The target was a DUF7716 domain-containing protein from Pseudomonas, with this sequence: MKYNKTIKLADLIDFLKTQKKTLTYCVYGKGSSDKATLETDCVIDEYSEITDDDEEIFPENITQNNLEFWFTDELLEDVTFNVLKQKKSATNEEILKAIKHYNERDSFMDL

The starting binder was a nanobody of 123 residues: DVQLVESGGGLVQPGGSLRLSCAASGFTFSLRGMGWFRQAPGKEREFIGGINYRGGLTYYAVSVKGRFTISRDNSKNTLYLQMNSLRPEDTAVYYCAASRGRRRLSENDVAYWGQGTLVTVSS

The two are predicted to dock like this:
Amino acid sequence: MKYNKTIKLADLIDFLKTQKKTLTYCVYGKGSSDKATLETDCVIDEYSEITDDDEEIFPENITQNNLEFWFTDELLEDVTFNVLKQKKSATNEEILKAIKHYNERDSFMDL
Amino acid sequence: DVQLVESGGGLVQPGGSLRLSCAASGFTFSLRGMGWFRQAPGKEREFIGGINYRGGLTYYAVSVKGRFTISRDNSKNTLYLQMNSLRPEDTAVYYCAASRGRRRLSENDVAYWGQGTLVTVSS
Repeated sequence: MKYNKTIKLADLIDFLKTQKKTLTYCVYGKGSSDKATLETDCVIDEYSEITDDDEEIFPENITQNNLEFWFTDELLEDVTFNVLKQKKSATNEEILKAIKHYNERDSFMDL
Repeated sequence: DVQLVESGGGLVQPGGSLRLSCAASGFTFSLRGMGWFRQAPGKEREFIGGINYRGGLTYYAVSVKGRFTISRDNSKNTLYLQMNSLRPEDTAVYYCAASRGRRRLSENDVAYWGQGTLVTVSS
């Protein structure tokens, strides 16, 4: 997994299911994450920087391509771990649904 | 001006419970991980635990795991520490701390510190 790389959400979720950690990252995409599907493109990049003046500065490629912040790696990892603890055979659709649920409600989804 | 103001400290009996609050102002609370430290008399400051910007990912030191719960309410710009099954060794000044970013707070990632609130656990 590398910064500034476009991948399908399905491929990101496949990676999350391995529960391996290689980078500290955020996920970005065009428009709202609640409209995303497994076939939607997303971009892996660094966390934004928050300046001493409380200004949030995103990676240049994100800004230049009008991408929006979607998820942190911590949210994705925490949700994926929780889903797999409930159902080790969870599908990518179930994991995506749980990610969206958590992102909207700040709570884990019961399967 | 950035402020982190802890409250809810006091005297409590062993086995009791206490809830600390940390009111934040002067920065965007919902963009930052938060956490708690404590410092007992004559000891080094101890990192108790942290929570990411949304409250999803938490960490707890072994000394408090299972007894303490960190939570946050971003609509109120407030961090909480629920302390249960308190012991005399939990006596300390408790400090709220804000991270430099969205990640769960770590010892080396503190942007802002509170002034502390004293918790005394004794009979």

Residues are numbered sequentially along each chain, not by an antibody scheme. All structures were modeled, so read every effect on binding as a prediction rather than a measurement.

The site was an acidic surface spanning strands, loops and helices. From the binder's CDR1, Thr28 hydrogen-bonded to target Asp54, and Arg32 formed a salt bridge with the same residue. In CDR2, Tyr53 rested on target Thr72, while Arg54 reached target Asn103 and Asp106. CDR3 brought a run of arginines, Arg102, Arg103 and Arg104, to the region around target Tyr47, Glu56 and Glu74. Each mutant was made from the working design, the best sequence up to that point, and compared with it.

The first mutant, R102A, was predicted to diminish binding greatly. Binder Arg102 had lain against target Tyr47, Phe69 and Thr72 and paired its charge with Glu56. Alanine has neither the reach nor the charge for that role. The mutant could not be placed on the target with confidence, so which loss mattered more was unclear.

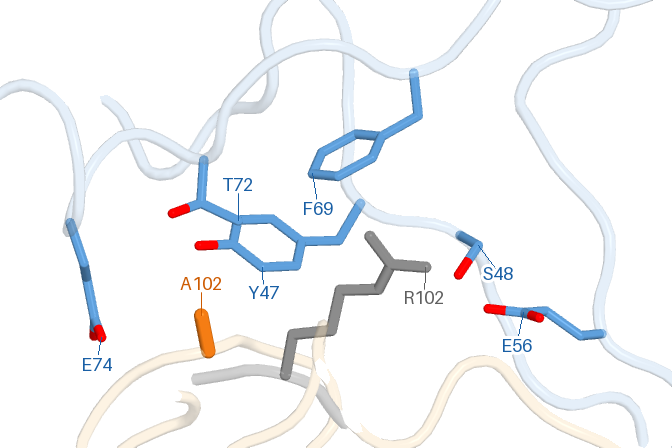
R102A near target Tyr47, Glu56, Phe69 and Thr72, with the old side chain in gray, the new one in orange and target residues in blue. The close-ups each come from a single predicted structure, whose polar contacts are dashed; the text counts only contacts that most of the models share.

Combining F27Y and R32G in CDR1 left predicted binding about the same. Either aromatic residue at position 27 only grazed target Asp54. Glycine gave up Arg32's salt bridge to Asp54 and its packing against target Ile50, while CDR2 contacts shifted, including a new hydrogen bond from Asn52 to target Tyr102. These changes may have offset each other. Neither substitution was kept.

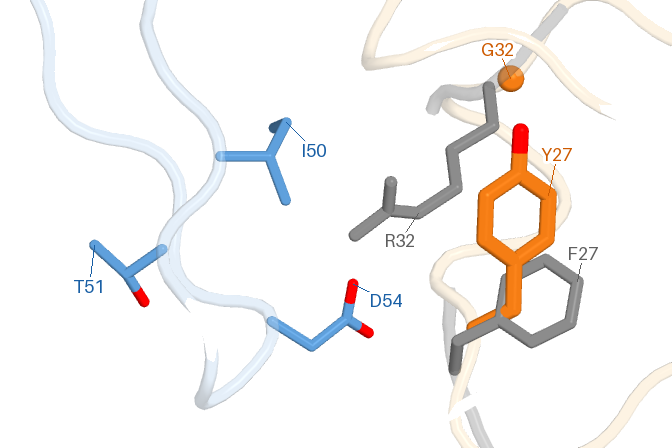
F27Y and R32G beside target Ile50, Thr51 and Asp54.

With S106E in CDR3, predicted binding improved. Neither serine nor glutamate made a consistent contact with the target, so the contacts did not explain the gain. An effect on the shape of the arginine-rich loop was one possibility. This mutant became the working design.

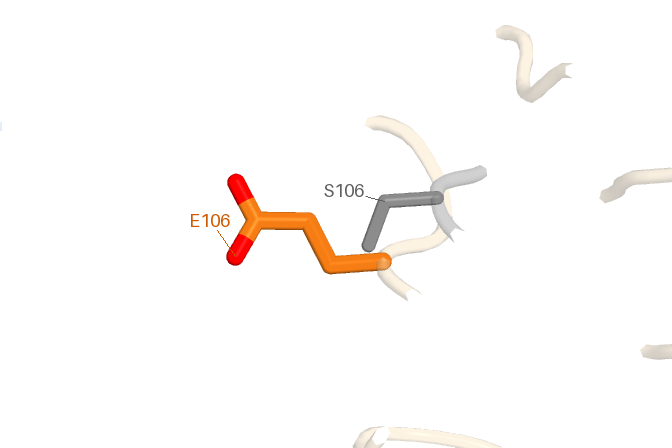
S106E, with no target residue near enough to show.

R54F in CDR2 was far inferior by the score. Binder Arg54 had touched target Leu75, hydrogen-bonded to the Asn103 side chain and the backbone of Tyr102 and Asn103, and formed a salt bridge with Asp106. A phenyl ring has no charge or hydrogen-bond donors, which probably accounted for the drop, although the mutant gave no reliable pose to inspect.

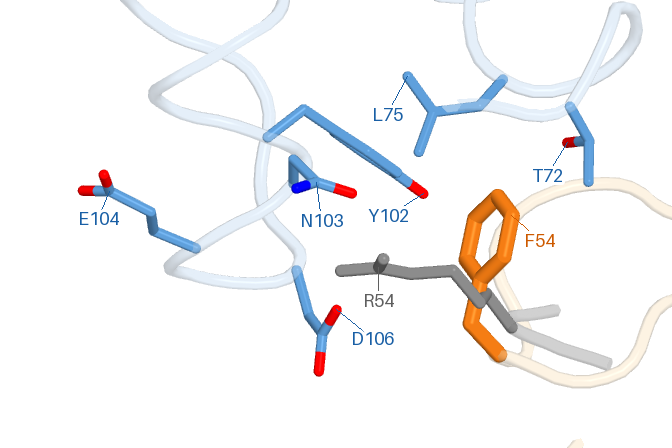
R54F among target Leu75, Tyr102, Asn103 and Asp106.

Predicted binding was essentially unchanged by E107D. The substitution shortened an acidic CDR3 side chain that had no lasting hold on the target in either form. Some CDR2 contacts were exchanged, with Leu57 moving from target Glu74 to Asp78, but without evident benefit. The working design kept Glu107.

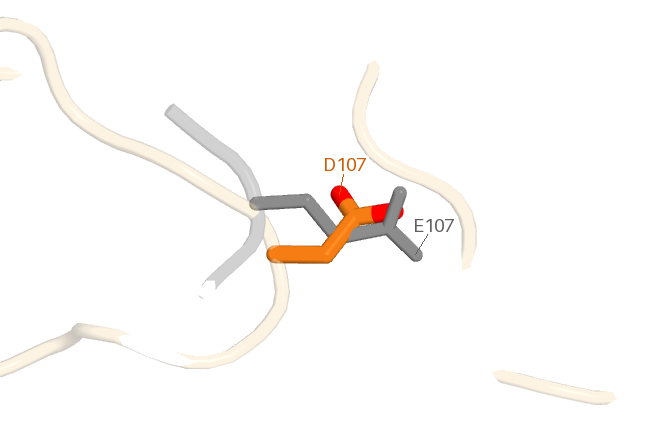
E107D, with the old binder overlaid on the new pose and no target residue in range.

The double mutant carrying L105P and N108F had reduced predicted binding and was set aside. Neither CDR3 position engaged the target before or after, so the contacts offered no explanation. Proline might have strained the loop, or phenylalanine might have suited its surroundings poorly, but the two were not tested separately.

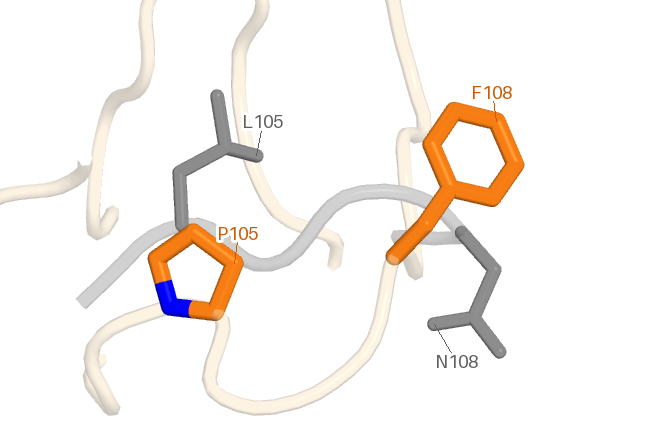
L105P and N108F, with no target residue close enough to appear.

N52S made little difference to predicted binding and was not adopted. Serine lost the hydrogen bond from binder Asn52 to target Glu74, while binder Leu57 and Arg104 gained packing against target Asp78 and Glu74, respectively. That hydrogen bond therefore seemed dispensable, or at least easy to compensate for.

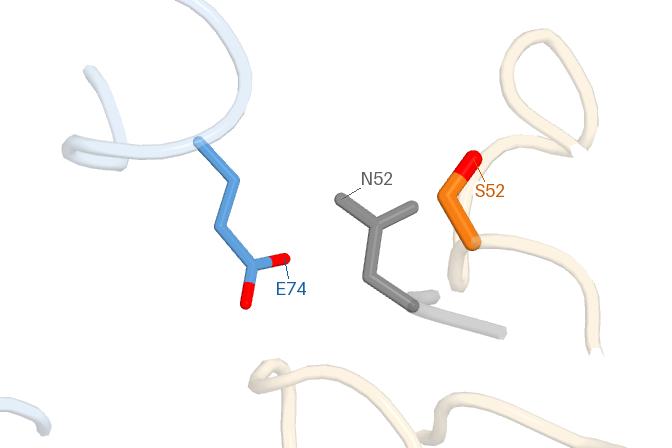
N52S next to target Glu74.

The R54H substitution was predicted to diminish binding. Histidine stayed against target Leu75 and hydrogen-bonded to Tyr102, but lacked arginine's links to Asn103 and Asp106. Binder Arg104 also lost its salt bridge to target Glu74. Taken with R54F, this suggested that the position needed a long, positively charged hydrogen-bond donor, and that a shorter, mostly neutral ring was only a partial replacement. Arg54 stayed.

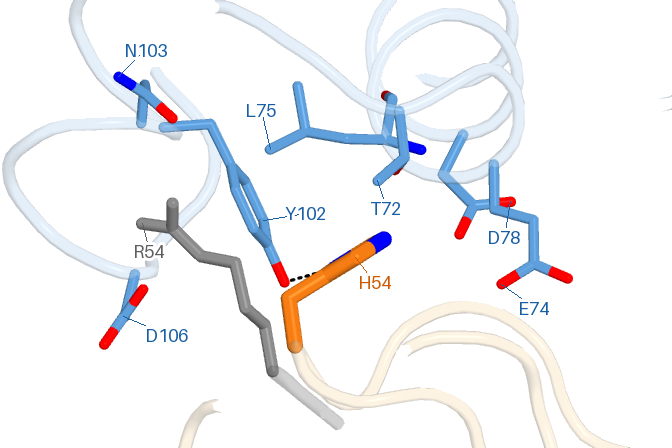
R54H with target Leu75, Tyr102, Asn103 and Asp106 around it.

N52G was superior by the score and joined S106E in the working design. Like serine, glycine gave up the hydrogen bond to target Glu74. Its neighbors rearranged: binder Tyr53 gained packing against target Phe69, Arg54 packed against target Asp106 but lost its bond to the Tyr102 backbone, and Leu57 moved from target Glu74 to Leu75. Since serine had brought no gain, the complete absence of a side chain, or glycine's backbone freedom, may have let CDR2 settle more favorably.

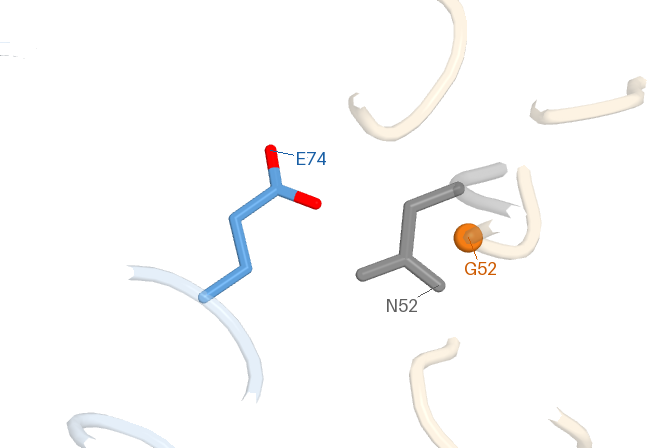
N52G next to target Glu74.

When Y53S was paired with E106S, predicted binding was reduced. Serine at binder position 53 lost the ring's packing against target Phe69 and Thr72, and Arg54 no longer packed against target Asp106. Lost aromatic contact was a plausible cause, but E106S also undid an earlier gain, so the decline could not be assigned to Y53S alone. Both were discarded.

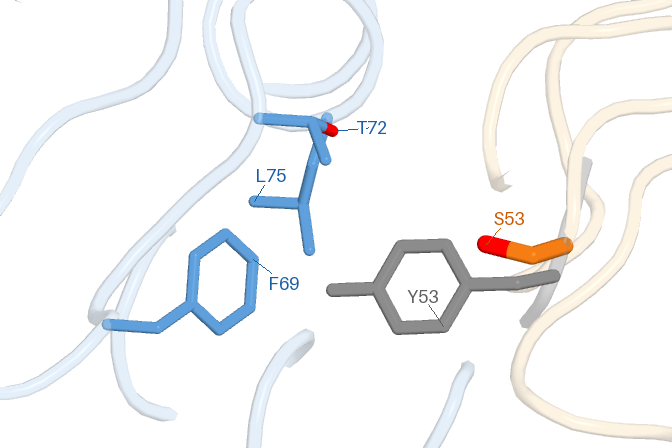
Y53S facing target Phe69, Thr72 and Leu75.

The L57P mutant was inferior by the score. In the working design, Leu57 lay against target Leu75, Asp78 and Tyr102, and its backbone hydrogen-bonded to Tyr102. Proline touched only target Glu74. Its ring restricts the backbone and removes the amide hydrogen, either of which could have disturbed this part of CDR2, and leucine was retained.

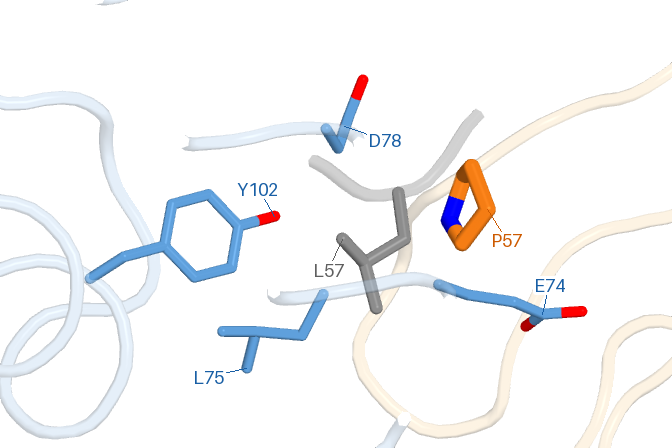
L57P near target Glu74, Leu75, Asp78 and Tyr102.

V110P left predicted binding roughly where it was. Neither valine nor proline at this CDR3 position was in steady contact with the target. The loop apparently accommodated the restriction without profiting from it, and the substitution was not carried forward.

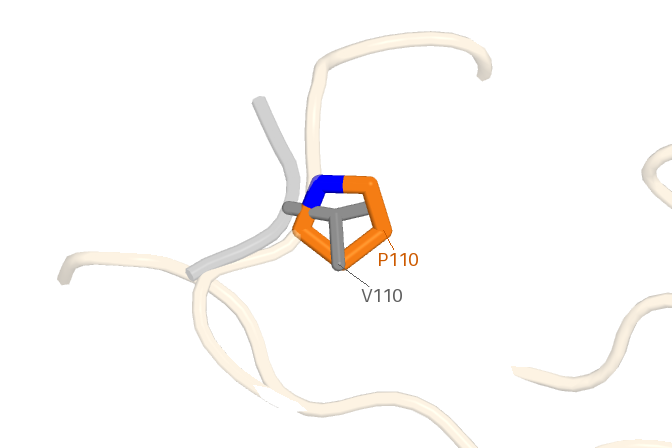
V110P, with no target residue within drawing distance.

Together, G56S and G101S were predicted to boost binding, and both entered the working design. Binder Ser56 packed against target Asp78 and Tyr102, where glycine had made only glancing contact, while Ser101 merely brushed target Tyr47, Ser48 and Ile50. Elsewhere, binder Arg32 gained a hydrogen bond to the backbone of target Thr51, and Arg54 gained hydrogen bonding to target Tyr102, although Leu57 let go of Leu75 and Tyr102. A closer fit at position 56 may have helped, as may stiffer loops, but neither serine was tested alone.

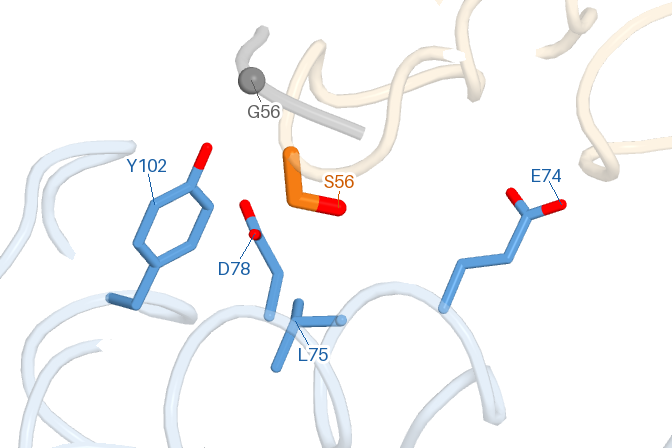
G56S near target Asp78 and Tyr102, with the old binder overlaid on the new pose.

S101H combined with R103W sharply reduced predicted binding. Binder His101 gained contact with target Tyr47 and the Ser48 backbone. Trp103 lay against target Tyr47 and Thr72, but lacked arginine's contact with Thr24 and salt bridge to Glu74. Binder Tyr53 also lost its packing against target Phe69 and Thr72. The bulkier pair may have displaced that tyrosine while depriving Glu74 of a partner, and neither substitution was kept.

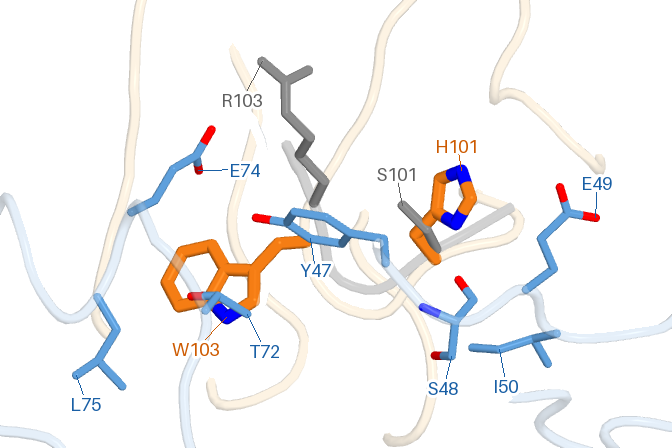
S101H and R103W among target Tyr47, Ser48, Thr72 and Glu74.

With R100N, predicted binding was about unchanged. Binder position 100 hydrogen-bonded to target Ile50 from backbone to backbone, and asparagine preserved that bond. An interaction made by the main chain can survive a change of side chain, which probably explained the tolerance. Arg100 remained.

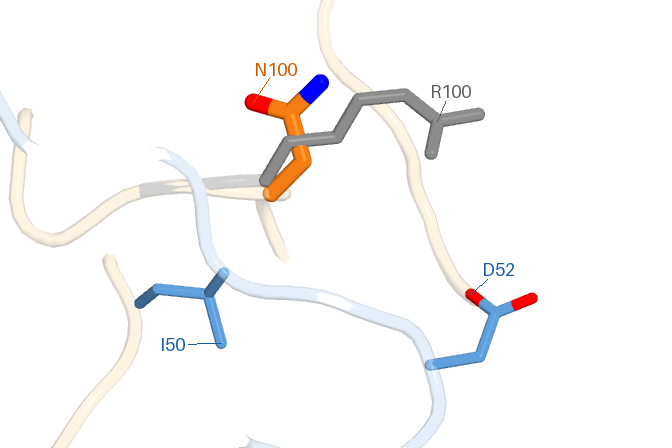
R100N beside target Ile50 and Asp52.

L57I came out about level with the working design by the score. Isoleucine kept the contact with target Glu74 and added packing and a backbone hydrogen bond to Asp78. Extra contacts in a model do not necessarily mean a better design, and this substitution was not taken up.

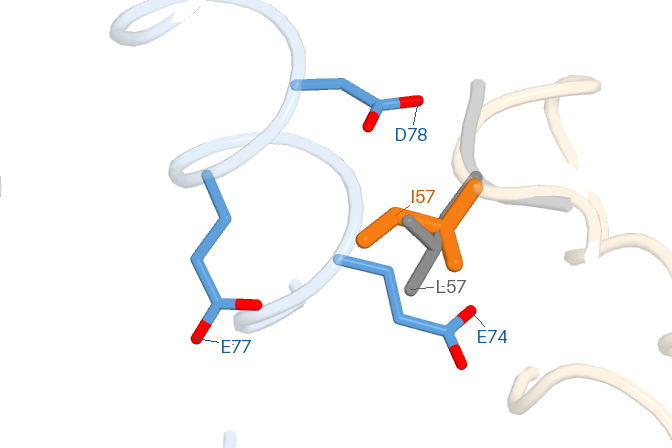
L57I alongside target Glu74, Glu77 and Asp78.

R103H had no appreciable effect on predicted binding, so the working design stood. Histidine preserved the packing against target Thr24 and Tyr47 and replaced the salt bridge to Glu74 with a hydrogen bond. Unlike the earlier tryptophan, it maintained a polar link to that carboxylate, suggesting that a full positive charge was not essential here.

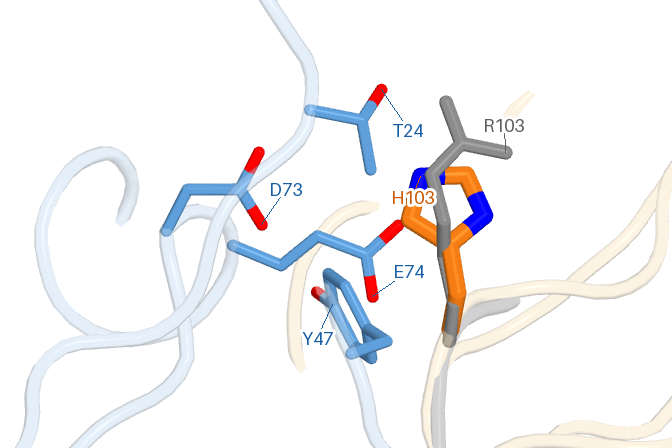
R103H near target Thr24, Tyr47, Asp73 and Glu74.

The best design overall carried N52G, G56S, G101S and S106E. It was far superior to the starting nanobody by the score, and its interface was modeled with confidence. Its sequence was: DVQLVESGGGLVQPGGSLRLSCAASGFTFSLRGMGWFRQAPGKEREFIGGIGYRGSLTYYAVSVKGRFTISRDNSKNTLYLQMNSLRPEDTAVYYCAASRSRRRLEENDVAYWGQGTLVTVSS

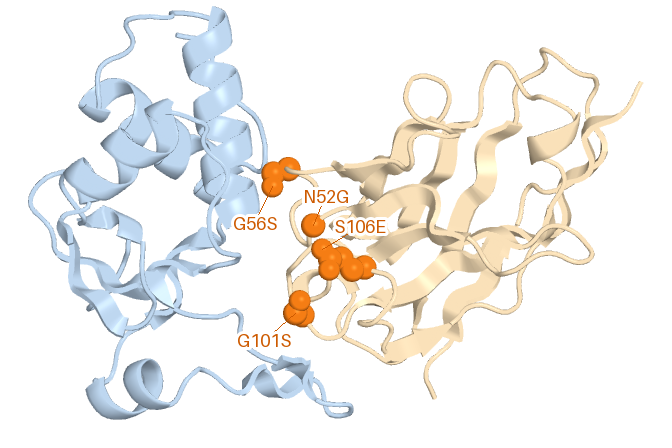
The final complex, with the target in pale blue, the binder in pale orange and side chains that differ from the start as orange spheres.

Against this target, the predictions favored arginine at binder positions 54 and 102, where single substitutions did the most harm. Arg54 supplied hydrogen bonds and charge to target Tyr102, Asn103 and Asp106, while Arg102 stretched across target Tyr47, Phe69 and Thr72 and paired with Glu56. Binder position 103 accepted arginine or histidine, each combining packing against target Tyr47 with a polar link to Glu74, which binder Arg104 also engaged. An aromatic ring at binder position 53 appeared useful against target Phe69 and Thr72, although that evidence came from double mutants. Binder Thr28, Leu31, Arg32 and the backbone of residue 100 covered the target stretch from Ile50 to Glu56, but the arginine side chains at 32 and 100 seemed replaceable.

Around these anchors, the predictions favored a binder with glycine at 52, serines at 56 and 101 taken together, leucine or isoleucine at 57, and glutamate at 106 despite its lack of steady contact. They argued against trimming Arg102 to alanine, replacing Arg54 with a ring, placing proline at 57, combining Pro105 with Phe108, or putting bulky rings at both 101 and 103.